The surface this binder covers, on a bacterial STAS domain-containing protein, is formed mainly by a helix and the strand beside it. Small and hydrophobic side chains occupy its middle, and arginines and acidic residues line its rim.

Target sequence: MFEVEALVAKNRLVVRLWGDLTADEARRVGDAAVAAIDRLRPRFDLLSDLKGVTSLCSESTVQMRRIMEAAKARGFRRVVRVVGRSAEAALVFERTSREMGYDAYLAFSLEEAERLLDVGAP

Starting sequence of the 90-residue minibinder: MSIYDRLAERLLNAGEEIAEEVGGKIDEDFDDVVRVLVNGLRGGVSNPELIIEFAEGLASDGDPEYADLYARVIETLEEILEELEEALAQ

Modelled complex:
Amino acid sequence: MFEVEALVAKNRLVVRLWGDLTADEARRVGDAAVAAIDRLRPRFDLLSDLKGVTSLCSESTVQMRRIMEAAKARGFRRVVRVVGRSAEAALVFERTSREMGYDAYLAFSLEEAERLLDVGAP
Amino acid sequence: MSIYDRLAERLLNAGEEIAEEVGGKIDEDFDDVVRVLVNGLRGGVSNPELIIEFAEGLASDGDPEYADLYARVIETLEEILEELEEALAQ
Repeated sequence: MFEVEALVAKNRLVVRLWGDLTADEARRVGDAAVAAIDRLRPRFDLLSDLKGVTSLCSESTVQMRRIMEAAKARGFRRVVRVVGRSAEAALVFERTSREMGYDAYLAFSLEEAERLLDVGAP
Repeated sequence: MSIYDRLAERLLNAGEEIAEEVGGKIDEDFDDVVRVLVNGLRGGVSNPELIIEFAEGLASDGDPEYADLYARVIETLEEILEELEEALAQ
């Protein structure tokens, strides 16, 4: 299950994943997120809410790389991941971000993530 | 540098020191586990129990041969969170 939103007023991409993410769902997340990035301005933020994820597939990594390539081309400011009890999802995404050469903040609630992004640049 | 950045650096340094002490004999996920926790500290901590539960989950998914190394990381994280709590209480 997934939800993708471009919050144009906040210049923020929001990607929410929950349950068992299938390969077809991962591709649809990639399509929607890349399209949403076109609606945002340079220095947009990415909020990735993984709190409800129970399992991921290998296609999730492929699509994450695709999304982040588009995000780099547009120019992003900050990435925050909201995590829950699935440690595996956090490790997969952390490894991928390290390979692509960017860091993401970790948060344990949507409220924490929003607060981090609302505070502007440190 | 923020207090969260300083405390995150302390955890990162502790992970590096652990790896050096064992001559790089760590499981393949050890560095990633440390970095995830470091990035959690950088984001700020409003509920210390959640990051500890998360850290314990990361450790239990790791190779049990290296459980002592993960326990040392978690112990350091607990010390950091206690220091943070004391600093915020003043």

The complexes described here are modeled, and every binding outcome is a prediction drawn from them rather than a measurement.

The binder's second helix makes most of the polar contacts: its D29 and D32 pair with target R95, and its N39 hydrogen bonds to target E94 and the backbone of A104 and L106. The third helix lays L50, I51, F54 and L58 across the target's V83, A87, A90, L91 and F108. Each design is compared with its parent, the best design up to that point.

We begin with R35H, in the second helix. Binder R35 forms salt bridges with target E94 and D103 and lies against R98. If the binder is given R35H, it is predicted to bind the target better, and this design becomes the parent. The histidine still touches E94 and R98, without the salt bridges. Removing a positive charge from beside R98 probably repays their loss.

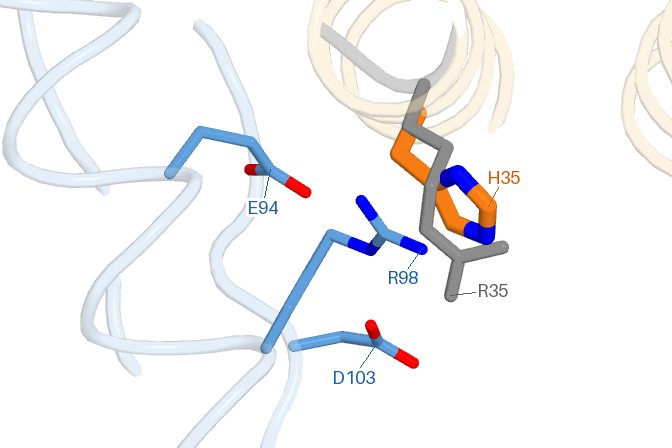
R35H beside target E94, R98 and D103, with the old side chain in gray, the new one in orange and target residues in blue. Only one of the repeated predictions is pictured each time, with dashes for its possible hydrogen bonds; a bond that most other predictions lack is treated as absent in the text.

F54N changes the third helix, where the phenylalanine contacts target V83, A87, A90, L106 and F108. After this mutation, the binder is predicted to show a large loss in affinity relative to the parent. The complex cannot be modeled reliably, so there are no new contacts to read. Presumably a small polar amide is a poor partner for so hydrophobic a patch.

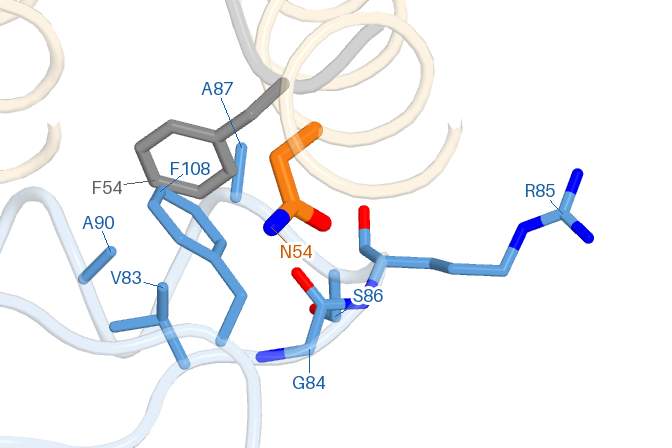
F54N with target V83, A87, A90 and F108.

F54M replaces the same ring, which spans the target from A87 to L106 and F108. In the prediction it seems binding-neutral, and the parent stays. Methionine keeps the ring's partners except L106, while binder V36 shifts from target L106 to A90 and L91. A flexible hydrophobic chain can apparently stand in for the aromatic one.

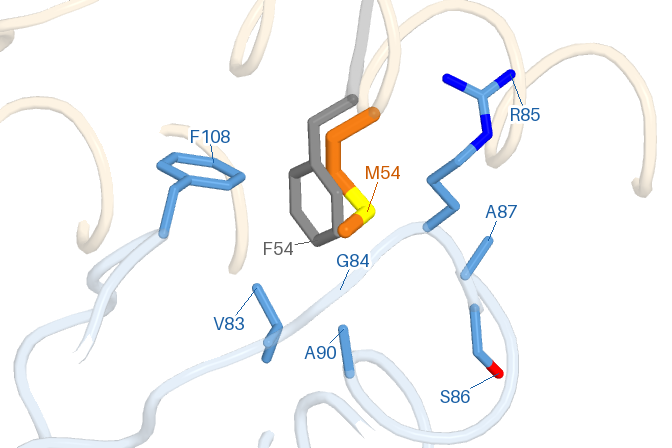
F54M with target V83, A87, A90 and F108.

H35Y alters the histidine that rests against target E94 and R98. Given this mutation, the binder is predicted to bind worse than the parent. Tyrosine retains R98 but loses E94, and binder F54 slips away from target A87. The larger ring may be unable to sit where histidine does, so lacking a positive charge seems to be only part of what this position needs.

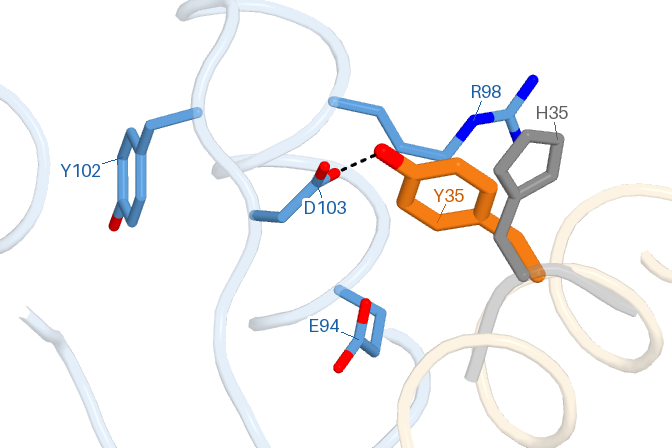
H35Y with target E94, R98, Y102 and D103.

Farther along the third helix, L58W replaces a leucine that touches target A87 and L91. After L58W, the expected affinity falls far below the parent's. No dependable placement of the binder emerges. My guess is that the indole is too bulky to lie against the target helix.

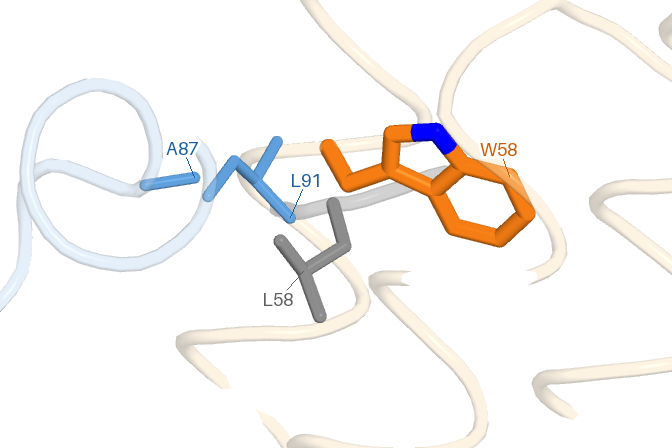
L58W with target A87 and L91.

L58F puts phenylalanine in place of that leucine, opposite target A87 and L91. This seems to hurt predicted binding. The ring reaches both residues, but elsewhere binder D32 loses its packing against target R95, and binder S46 gains a hydrogen bond to target R115. Both aromatic variants fit the idea that extra bulk here disturbs the binder's seating.

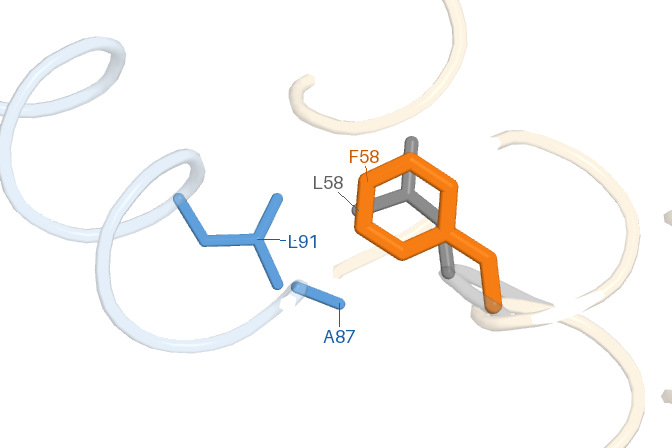
L58F with target A87 and L91.

I51F changes an isoleucine whose partner is target F108. If the binder carries I51F, it is expected to bind no differently, so isoleucine stays. The ring touches target L106 as well as F108, and binder N39 picks up target D103, while binder F54 loses target A87. These changes may simply cancel.

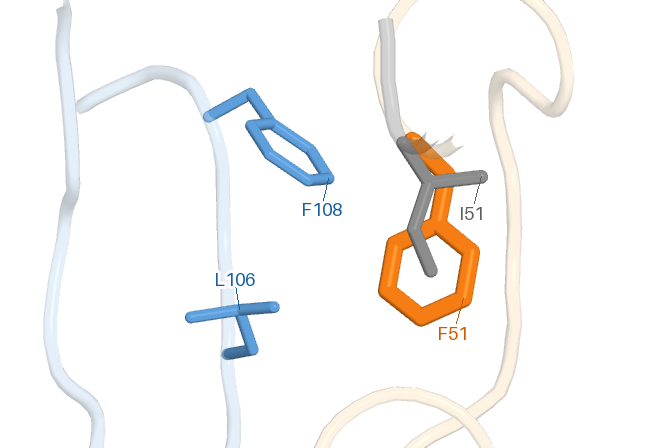
I51F with target L106 and F108.

D61L replaces a third-helix aspartate that has no consistent contact with the target. After D61L, the binder is predicted to gain affinity over the parent, and the mutation is kept, making the parent R35H+D61L. Leucine settles against target A87 and E88, while target L91 trades its contact with binder L58 for one with binder D32. The leucine probably extends the hydrophobic face, and removing a negative charge near E88 may help too.

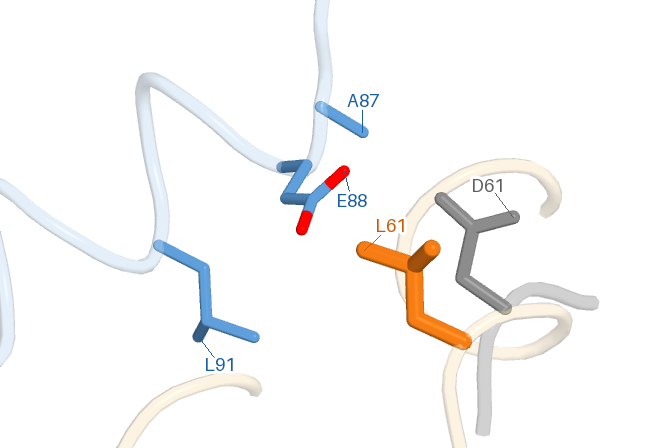
D61L with target A87, E88 and L91.

On this parent comes F54M, with the phenylalanine still contacting target V83, A87, A90, L106 and F108. It seems to help predicted binding greatly, and the parent becomes R35H+F54M+D61L. Methionine again keeps all but L106. Binder E53 now forms a salt bridge with target R85, binder L58 regains target L91, and binder V36 moves from target L106 to A90. Binder D32 leaves L91, and the bridge from binder R42 to target D103 is lost.

Only D61L separates this background from the one in which F54M is neutral, so the benefit appears to depend on L61. Perhaps, with that leucine anchoring the helix, a flexible residue at 54 lets it settle more favorably.

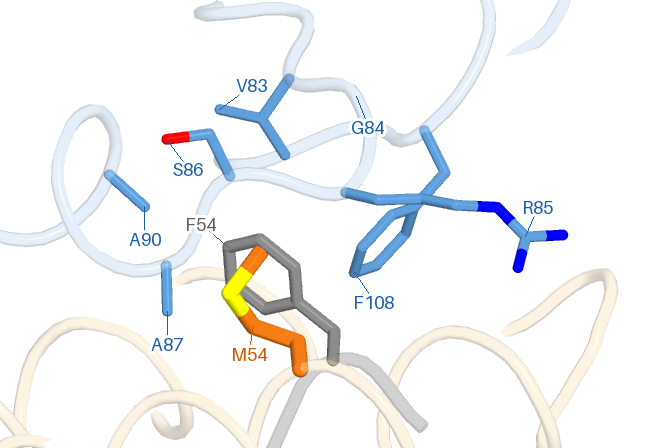
F54M in the R35H+D61L parent, with target V83, R85, A87, A90 and F108.

Back in the second helix, V33I enlarges a valine that only grazes target L91. With V33I, the binder is predicted to bind about as well as the parent, which is retained. Isoleucine makes fuller contact with L91, but binder D29 and L58 both lose theirs. It looks as though the contact is merely redistributed.

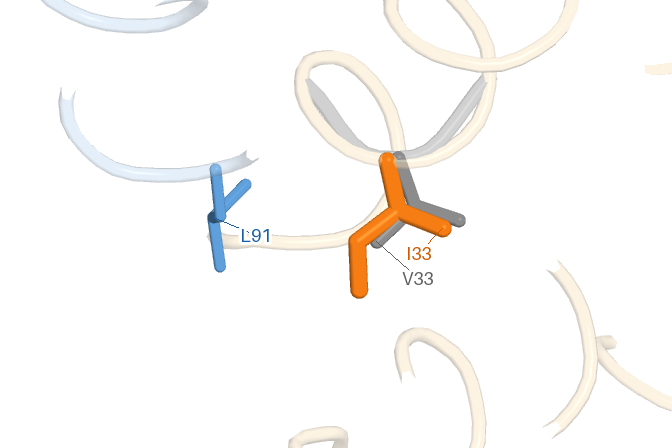
V33I with target L91.

D32E lengthens an aspartate that lies against target R95 and forms salt bridges with both R95 and R98. After this mutation, the computed affinity is lower than the parent's. Glutamate still touches R95 but bridges to neither arginine, and a new backbone hydrogen bond from binder S46 to target E112 does not compensate. Since the charge is unchanged, the extra methylene probably misplaces the carboxylate.

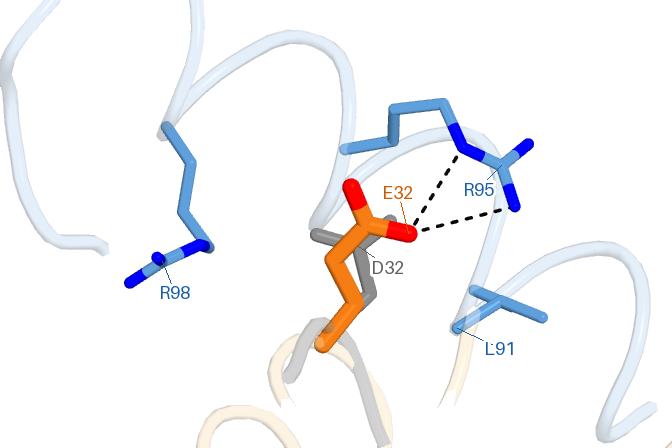
D32E with target L91, R95 and R98.

I51R puts a charged side chain where isoleucine meets target F108. This seems to hurt predicted binding. Arginine keeps the F108 contact and forms a salt bridge with target E112. Binder N47 also reaches F108, while binder S46 loses its packing against E112. As phenylalanine is tolerated here, I suspect the position prefers a hydrophobic residue, and the bridge does not cover the cost of partly burying a charge.

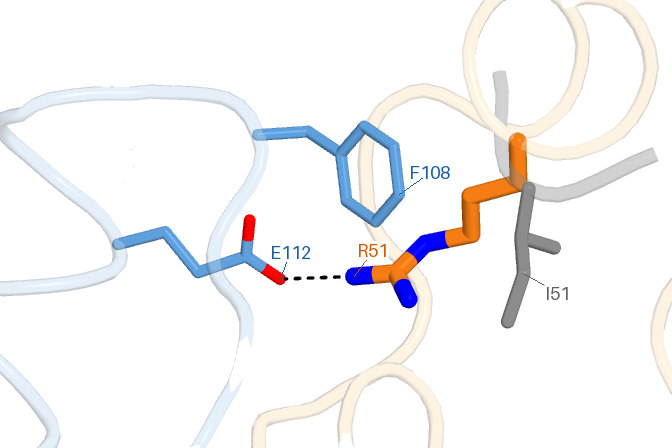
I51R with target F108 and E112.

D31E lengthens an aspartate that just brushes target R98. If the binder is given D31E, it is expected to bind no differently, and the parent stands. Glutamate reaches R98 and forms a salt bridge, and binder R42 recovers its bridge to target D103. Such pairs at the rim may be worth little more than the interactions with water they replace.

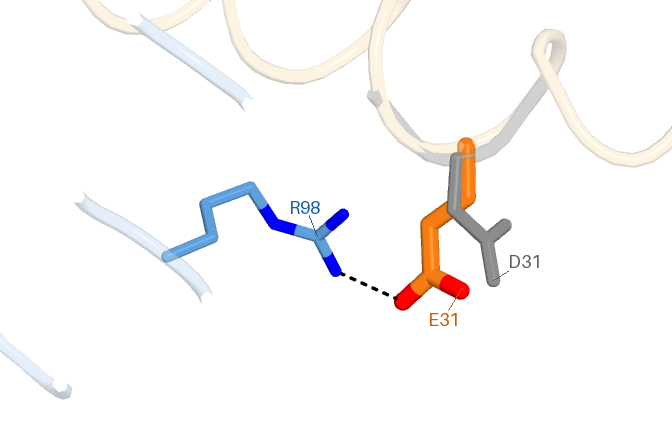
D31E with target R98.

D31W swaps the same aspartate, at the fringe of target R98, for tryptophan. After D31W, the binder is expected to match the parent in affinity, and the mutation is not kept. The indole hardly reaches R98 either. Tolerance of such different side chains suggests that this position faces mostly solvent.

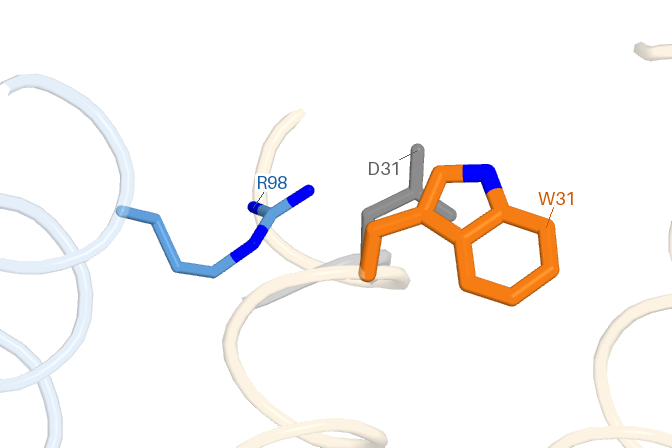
D31W with target R98.

V36I adds a carbon to the valine that sits against target A90 and E94. It appears to weaken predicted binding. Isoleucine keeps those partners and adds target L91 and L106, but its neighbors pay. Target E94 loses its contact with binder H35 and its hydrogen bond to binder N39, and binder L58 comes off L91. Despite small contact gains elsewhere, the added bulk probably wedges the surfaces apart.

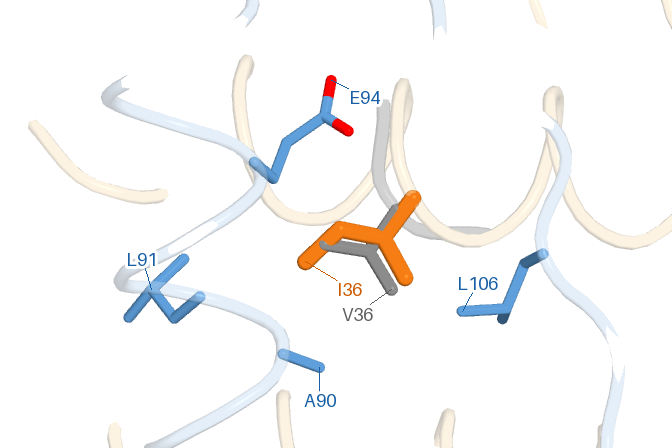
V36I with target A90, L91, E94 and L106.

V36H puts an imidazole in place of that valine, next to target A90 and E94. Given V36H, the binder is predicted to bind far worse than the parent. Histidine touches target A90, E94 and L106 and even hydrogen bonds to E94. However, binder N39 shifts its packing from target A104 to L106, binder M54 leaves target F108, and binder S46 no longer lies against target E112. As with isoleucine, the space seems too tight, and burying a polar ring may add to the cost.

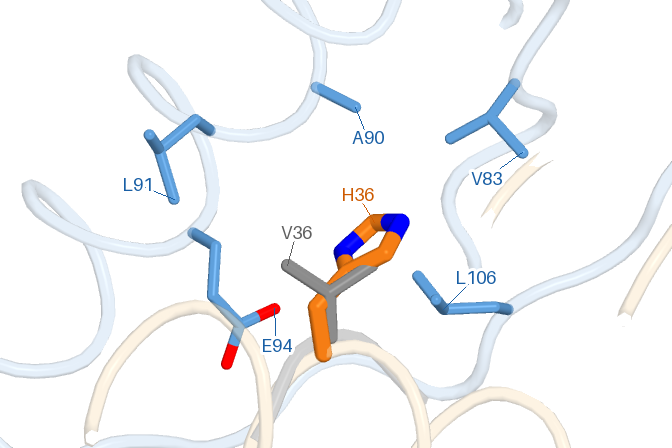
V36H with target V83, A90, L91, E94 and L106.

The best design of the series is R35H+F54M+D61L. It is predicted to bind far better than the start, and its interface is modeled with confidence.

Final sequence: MSIYDRLAERLLNAGEEIAEEVGGKIDEDFDDVVHVLVNGLRGGVSNPELIIEMAEGLASLGDPEYADLYARVIETLEEILEELEEALAQ

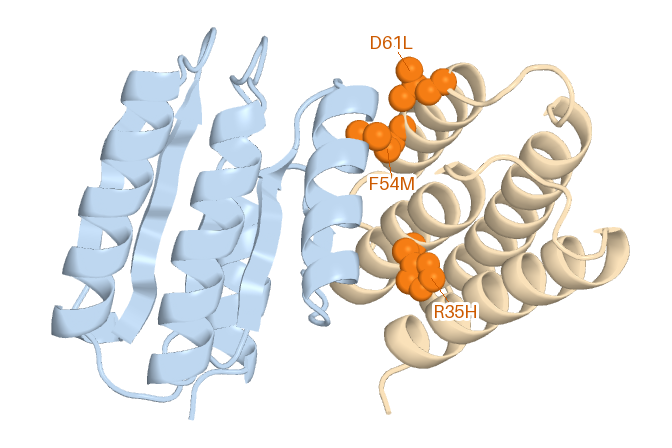
The whole final complex, with the target in pale blue, the binder in pale orange and the R35H+F54M+D61L side chains as orange spheres.

For this target, the predictions favor a hydrophobic stripe of moderately sized side chains along the binder's third helix. Binder L50 and I51 cover target F108, with phenylalanine tolerated at 51 and arginine disfavored. Position 54 needs a hydrophobic residue for target V83, A87, A90 and F108, and methionine does best when leucine at 61 lies against target A87 and E88. In that combination, binder E53 also pairs with target R85. At binder position 58, leucine is preferred to either aromatic tried.

On the second helix, they favor a compact valine at 36, histidine at 35 beside target E94 and R98, and the short aspartate at 32 for target R95 and R98. Binder N39 supplies hydrogen bonds to target E94 and the neighboring backbone, though no variant tests it, and the changes at binder positions 31 and 33 make little difference. The things to avoid are extra bulk at 36 and 58, polar side chains in the hydrophobic stripe, and trusting an added salt bridge or hydrogen bond without checking which contacts it displaces.